Side-chain replacements in a minibinder against a bleomycin resistance protein

A methionine on a β-strand marks this site on the bleomycin resistance protein from Acidobacteriota. Valines and phenylalanines extend the nonpolar surface around it, and several acidic residues lie nearby.

Target sequence: MTRFTSVTPNLVVRDLARSLAFYRDVLGFTISMSVPEAPSYVFVGLERDSVPVFLNDVKAAVEDYPAMASTPPGGTATMFFIVTDVDALHEVVAPRAPIVMPLKTQFYGMREFAVTDPDGHVITLAQRVAGD

Starting minibinder, 86 residues: GRQTTTRTTITIDRQDPADRTRRIPVTLDVVIVTRENDDGTVTHILTAREDGELVAELTIVADKPSKENSVLKSLLIHIFAIGLPA

Predicted complex (target, then binder):
């Protein structure tokens, strides 16, 4: 029986240098691979704690998949990251990113907040907390 | 008919086998062979070597020649999926 073994967010972005600055300097990701080598990237693979995120320049993505030309970056899909200390992360991230959901413990047992990246991708950062 | 060869490098991070919290940058020597096929398609054969040892190989068939960065991206994603040898 086929098993799914992983999924990687593979984002298309308007300005790769801006997005790289956000994911690297605000969310703490590091570059694990790139094309070309610095500084004018078309594609960047990022990783933090073995969690991967890919960034693609929109112009290059449209060349590979012309159907994307009619859909701007920052669509309706969102990302949900599980982290081990969401309060500490919030202290680092909140001054540096637009908060779209304030840090709160939700009824479903997650303490979470959400931000947007430079293209408007919504990113929820959440920690499982002990149930009541 | 026609065949061209391009040589370049890529740099990727490998997980340190002695310390899972560390990543080590690795520079790979890449050879791209581009070959026009009889049916009008193009084949790109990419090989990546670390210190002369083959660590990855990828073949791409396309309707027209792909840009170097596009095929290098494909190679990087392939290496991401299979991992580099320790």
């Amino acid at each position: 029986m086929t098993r799914f073994t992983s999924v990687t967010p593979n984002l298309v972005v308007r300005d790769l240098a801006r997005s790289l600055a956000f994911y690297r300097d605000v969310l703490g990701f590091t570059i694990s691979m790139s094309v070309p080598e610095a500084p004018s990237y078309v594609f960047v693979g990022l990783e933090r704690d073995s969690v991967p995120v890919f960034l693609n320049d929109v112009k290059a993505a449209v060349e590979d998949y012309p159907a994307m030309a009619s859909t701007p970056p920052g669509g309706t899909a969102t990302m949900f990251f599980i982290v081990t200390d969401v309060d500490a992360l919030h202290e680092v991230v909140a001054p540096r990113a637009p908060i779209v959901m304030p840090l709160k413990t939700q009824f479903y047992g997650m303490r979470e907040f959400a931000v947007t990246d430079p293209d408007g991708h919504v990113i929820t950062l959440a920690q499982r907390v002990a149930g009541d | 008919g026609r065949q061209t060869t391009t040589r370049t490098t890529i740099t990727i991070d490998r997980q340190d086998p002695a310390d899972r919290t560390r990543r080590i940058p690795v520079t790979l020597d890449v050879v791209i062979v581009t070959r026009e096929n009889d049916d009008g398609t193009v084949t790109h054969i990419l090989t990546a070597r670390e210190d002369g040892e083959l660590v990855a190989e990828l073949t791409i068939v396309a309707d027209k020649p792909s840009k170097e960065n596009s095929v290098l991206k494909s190679l990087l994603i392939h290496i991401f999926a299979i991992g580099l040898p320790a």

All structures here are modelled, and the effects on binding are estimates that no experiment has tested.

In the starting design, the binder's first helix lays N69, L72, L76, I77 and F80 across a target surface that includes M33, V35, F43 and F54. Binder K67 and K73 form salt bridges with target E63 and D64, respectively. The binder's first strand meets target S32, M33 and E37, and R23 on its second strand pairs with target E47. Each variant is made from the current lead, initially this design, and compared with it. Replacements always refer to the binder.

L72A, in the first helix, is predicted to bind far worse. Leucine rests against target V35, whereas the alanine variant cannot be placed reliably on the target. A methyl group probably falls short of the valine, giving up nonpolar contact that helps seat the helix.

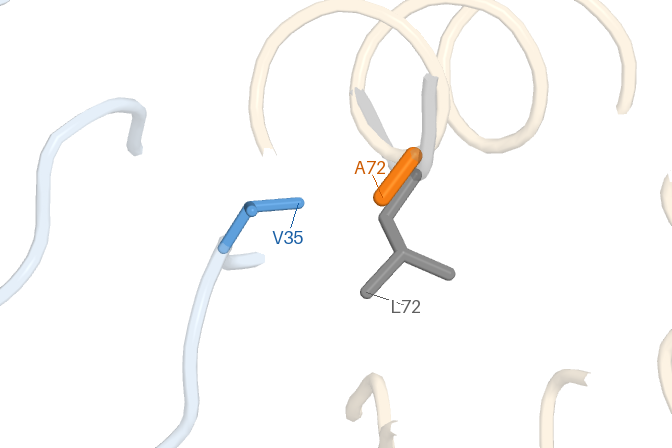
L72A beside target V35, with the old side chain in gray, the new one in orange and target residues in blue. In every panel, a dashed line is a polar contact in that particular model; some don't hold up in repeat predictions, and the text doesn't count them.

With N69S and L76P together, the modelled interaction gets much weaker. In the lead, binder N69 touches target V35 and binder L76 covers target M33, S34 and V35; the variant has no dependable bound arrangement. Proline lacks the amide hydrogen a helix needs and is a plausible cause, but its effect cannot be separated from that of the serine.

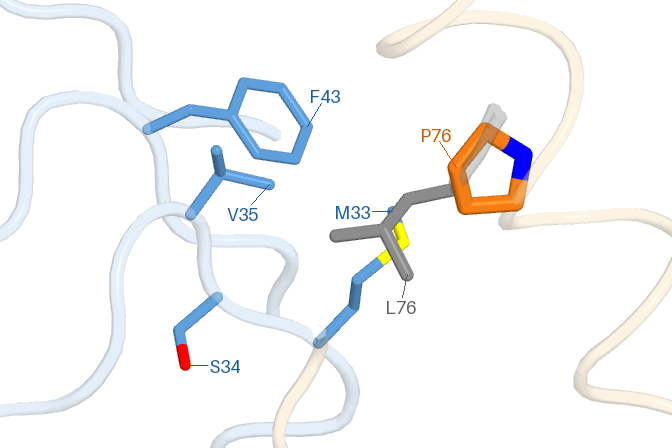
L76P with target M33, S34, V35 and F43.

S70R leaves predicted binding about the same. The helix serine only grazes target D64, while arginine forms a salt bridge with it and a hydrogen bond to the backbone of target E63. The cost of ordering and desolvating a long charged side chain may cancel these gains. Serine stays.

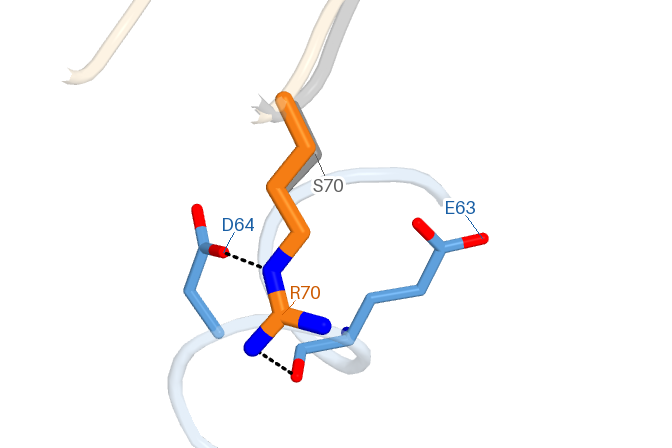
S70R beside target E63 and D64.

For L72F, the predicted effect is negative. Leucine's fit against target V35 gives way to an uncertain placement of the binder. Taken with the alanine result, this suggests that the position depends on size and shape as well as nonpolar character.

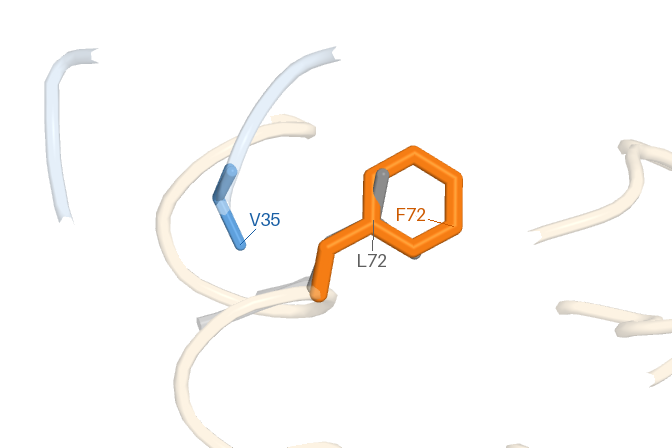
L72F next to target V35.

L76I is predicted to bind about as well as the current lead. Leucine lies over target M33, S34 and V35; isoleucine keeps the methionine and valine and trades the serine for target F43. This patch appears to accept either branching pattern in an aliphatic side chain of the same volume. The starting design remains the lead.

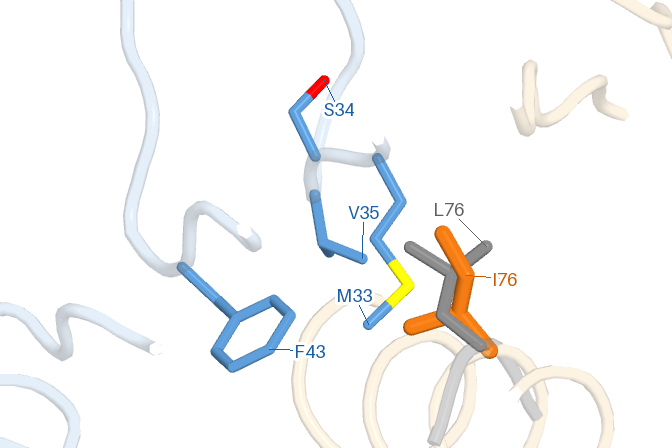
L76I among target M33, S34, V35 and F43.

K67S, in the loop before the first helix, makes the modelled interaction stronger. Lysine's salt bridge to target E63 is replaced by hydrogen bonds from both the serine's backbone and its hydroxyl. Binder S70 now rests on target E63, binder K73 bonds to target Y65, and binder I77 reaches target F54, although binder R23 loses its packing against target E47. A short polar residue may let the glutamate settle closer to the start of the helix. K67S is carried forward.

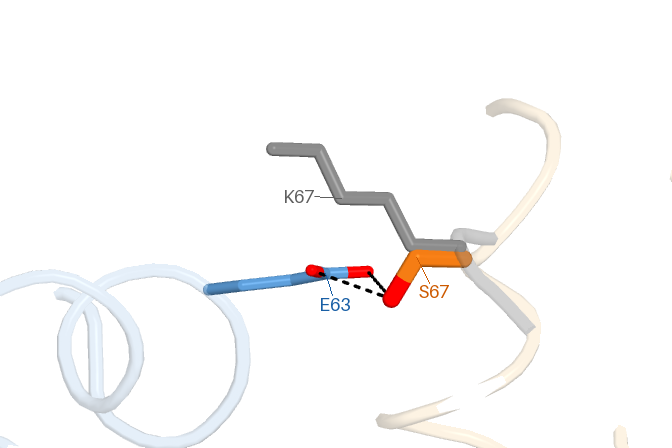
K67S beside target E63.

S70Q is predicted to bind worse than this new lead. Serine sits against target E63 and hydrogen-bonds to target D64, but glutamine hardly engages either. The bonds from binder S67 to target E63 and from binder K73 to target Y65 also disappear. Since arginine was tolerated before K67S, length alone is an unlikely explanation; glutamine may simply fit poorly into the rearranged polar network.

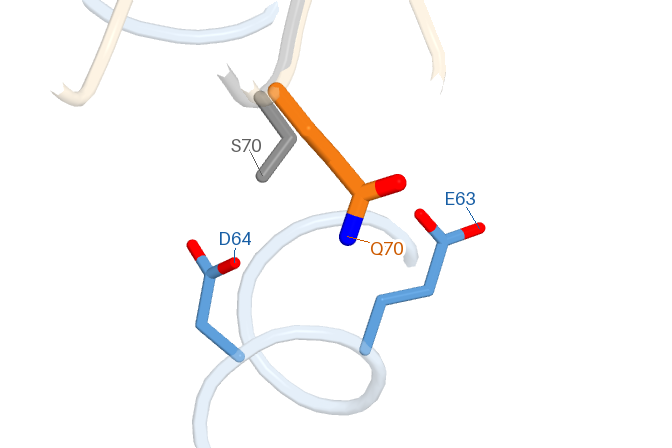
S70Q with target E63 and D64.

Combining D13V in the first strand with P85M near the C-terminus has a large positive predicted effect. Valine keeps the backbone hydrogen bond and packing that aspartate made with target S32. Proline had no consistent contact, whereas methionine reaches from its loop onto target S32 and M33. Binder R23 regains its packing on target E47, while binder I12 leaves target M33 and binder I77 leaves target F54. Valine's preference for strands and methionine's added nonpolar contact could both help, and their shares are unresolved. Both replacements enter the current lead.

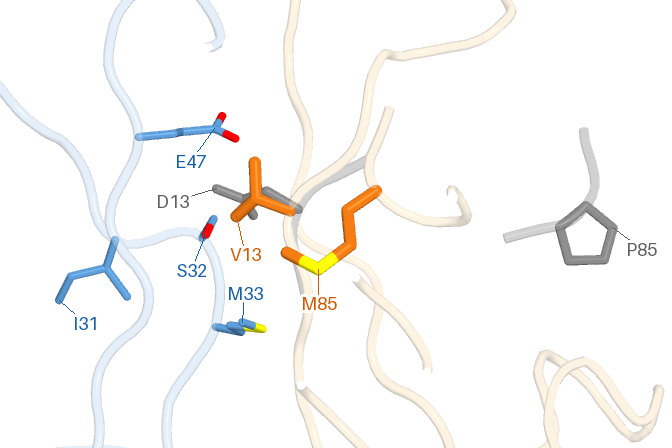
D13V and P85M with target I31, S32, M33 and E47.

I10V, also in the first strand, is predicted to bind better. Both side chains merely brush target E37, and the only gain is elsewhere, with binder K73 settling against target D64. The local contacts do not explain the improvement. Valine is kept, joining K67S, D13V and P85M.

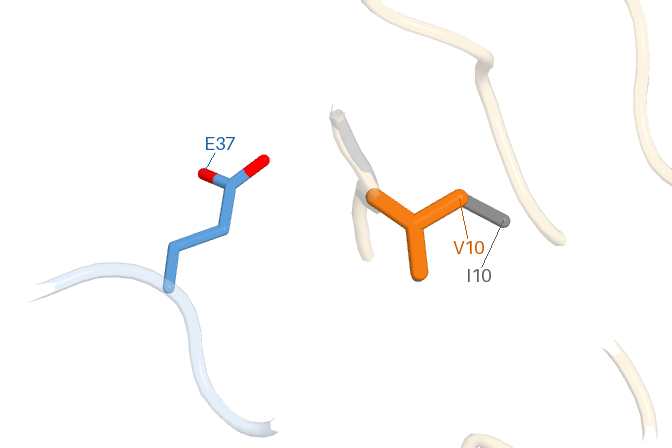
I10V near target E37.

With S66K, the modelled interaction is essentially unchanged. This loop position skims target E63 with either residue, and the lysine forms no salt bridge. Binder K73 loses its packing on target D64. A positive charge near an acidic patch seems to offer little unless it is positioned to engage, and the lead is retained.

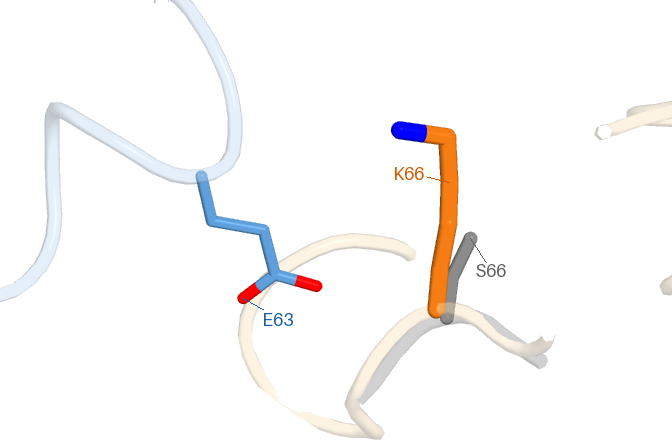
S66K near target E63.

The predicted effect of S66N is neutral as well. Asparagine stays at the fringe of target E63, as serine does, and the same packing between binder K73 and target D64 is lost. Position 66 appears tolerant of polar side chains, and that packing contact alone seems a poor guide to the outcome. Serine stays in place.

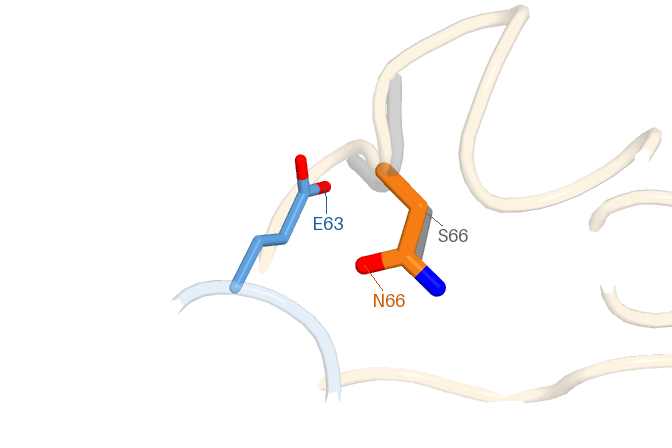
S66N beside target E63.

The variant with R23Y and K73R is predicted to bind much worse. Tyrosine gives up the salt bridge to target E47 and finds no lasting partner. Arginine at 73 preserves the contact with target F43, the hydrogen bond to target N56 and the salt bridge to target D64, but loses the bond to target Y65 and the close packing on the aspartate. Binder S70 also slips off target E63. The missing charge pair, the bulkier guanidinium group or both could be responsible.

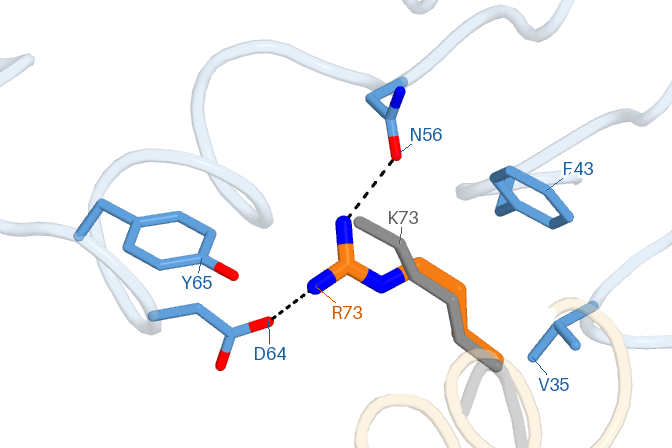
K73R among target V35, F43, N56, D64 and Y65.

When S67P and L72Y are made together, the modelled interaction gets far weaker. Proline has neither a backbone NH nor a hydroxyl, and serine's hydrogen bonds to target E63 vanish. Tyrosine still lies against target V35, but binder S70 and K73 lose their packing on target E63 and D64, respectively. The broken loop bonds are a likely factor, though the earlier phenylalanine result suggests that a ring at 72 may also carry a cost.

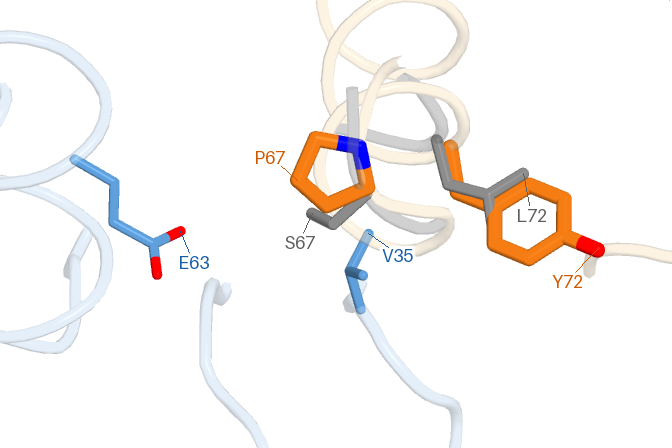
S67P and L72Y with target E63 and V35.

T11Y has a strongly negative predicted effect. This first-strand threonine holds target E37 through both backbone and side-chain hydrogen bonds, while tyrosine only leans against the glutamate. Packing from binder S70 and K73 onto target E63 and D64 is lost too. Tyrosine also carries a hydroxyl, but probably too far from the backbone to reproduce threonine's compact grip.

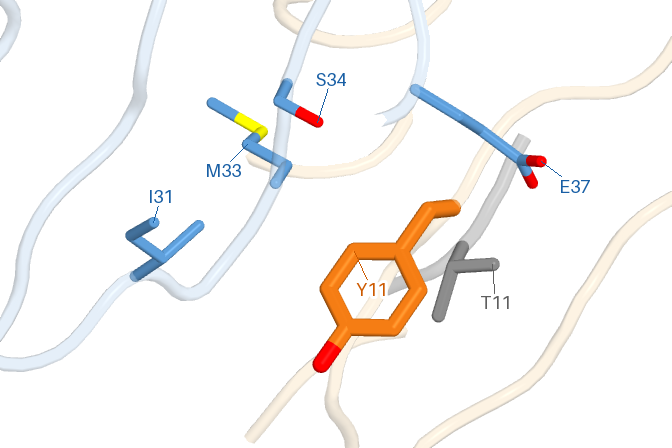
T11Y with target I31, M33, S34 and E37.

K73Q is predicted to bind worse. Lysine lays its hydrocarbon stem on target F43, hydrogen-bonds to target N56 and Y65, and pairs with target D64. Glutamine keeps only the target F43 and N56 contacts, and binder S67 and S70 lose their hold on target E63. The charged amine thus seems to help organize the polar region around this end of the helix.

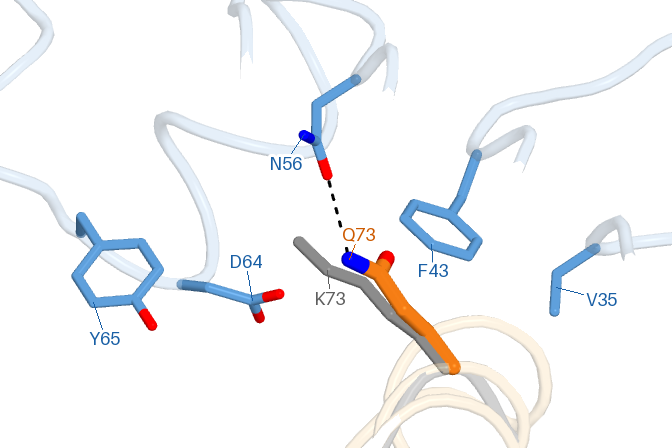
K73Q among target V35, F43, N56, D64 and Y65.

The modelled interaction becomes much weaker with L76W. Where leucine fits over target M33, S34 and V35, tryptophan yields no trustworthy model of the complex. Given that isoleucine was tolerated, the indole is probably too large for the space between the binder's helix and the target's strand.

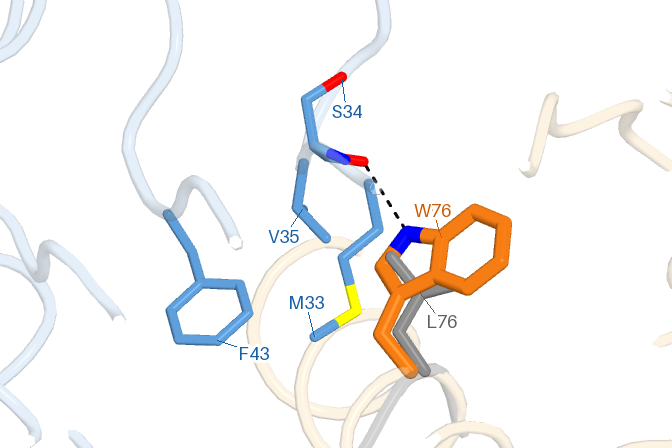
L76W with target M33, S34, V35 and F43.

V10F is predicted to bind far worse. Valine has only a glancing contact with target E37, whereas phenylalanine reaches target V35, and binder K73 loses its packing on target D64. The ring may crowd binder N69 and L72, which already use that target valine. Among the residues tried at position 10, the predictions improve as the side chain shrinks from phenylalanine through isoleucine to valine.

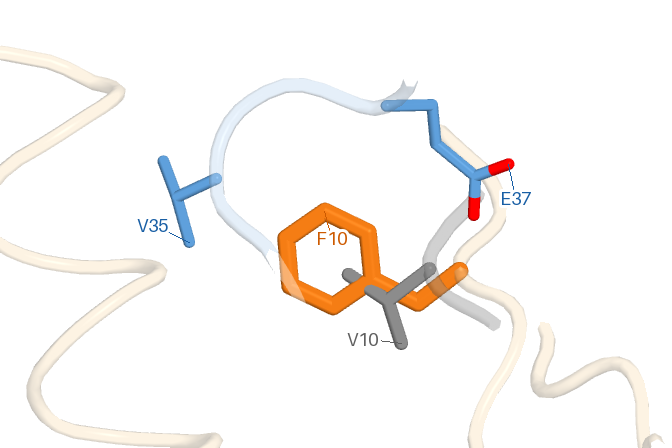
V10F near target V35 and E37.

For V13S, the predicted effect is negative. Serine retains both the backbone hydrogen bond and the packing with target S32, so the contacts offer no explanation. Valine may support the strand conformation better. That would fit a contribution from D13V in the earlier pair, although it does not establish one.

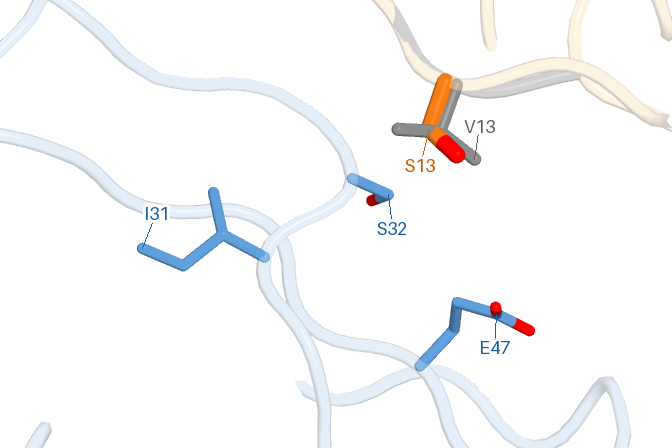
V13S with target I31, S32 and E47.

V13Y together with F80M makes the modelled interaction much weaker. Tyrosine maintains valine's contacts with target S32. In the helix, phenylalanine spans target M33, P52 and F54, and methionine no longer reaches the proline. Binder I77 picks up target F54, while binder K73 loses its packing on target D64. Removing the broad aromatic face may matter, but position 13 can also alter the prediction without changing contacts, so neither replacement can be singled out.

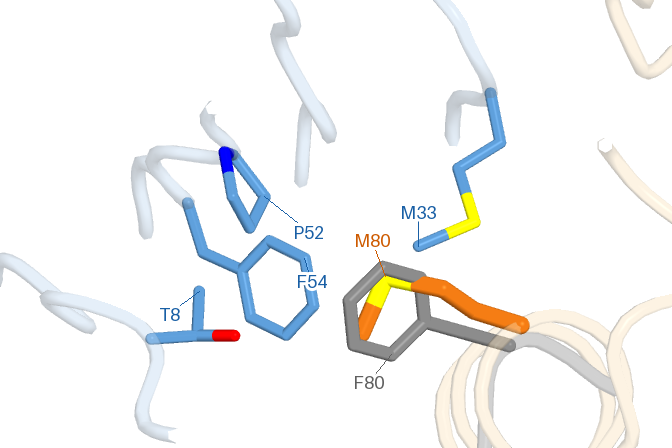
F80M among target T8, M33, P52 and F54.

The best design overall carries I10V, D13V, K67S and P85M, and is predicted to bind far better than the starting design.

Final sequence: GRQTTTRTTVTIVRQDPADRTRRIPVTLDVVIVTRENDDGTVTHILTAREDGELVAELTIVADKPSSENSVLKSLLIHIFAIGLMA

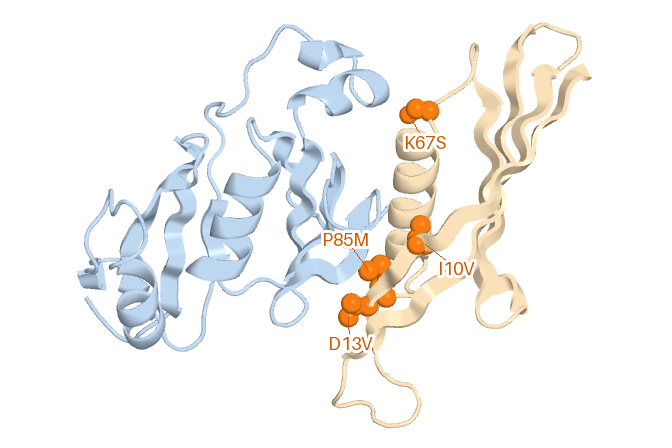
The final complex, with the target in pale blue, the binder in pale orange and the side chains that differ from the start as orange spheres.

Against this target, the predictions favor a helix with closely fitted nonpolar side chains: leucine at 72 on target V35, leucine or isoleucine at 76 over target M33 and V35, and, as in every lead, phenylalanine at 80 across target M33, P52 and F54. Around target E63 and D64, they favor serines at binder 67 and 70 and a lysine at 73, which combines nonpolar contact, hydrogen bonding and charge pairing. Binder position 66 accepts each polar residue tried.

Along the binder's strands, the preferred pattern is a small valine at 10, threonine at 11 bonding to target E37, and valine at 13 pairing through its backbone with target S32. Arginine at 23 against target E47 and methionine at 85 on target S32 and M33 belong to the best design, though each was changed only alongside another residue. The predictions argue against alanine or an aromatic ring at 72, bulky rings at 10, 11 or 76, serine at 13, glutamine at 70 or 73, and probably proline at 67 or 76. An added contact appears useful only when the side chain making it leaves the surrounding fit intact.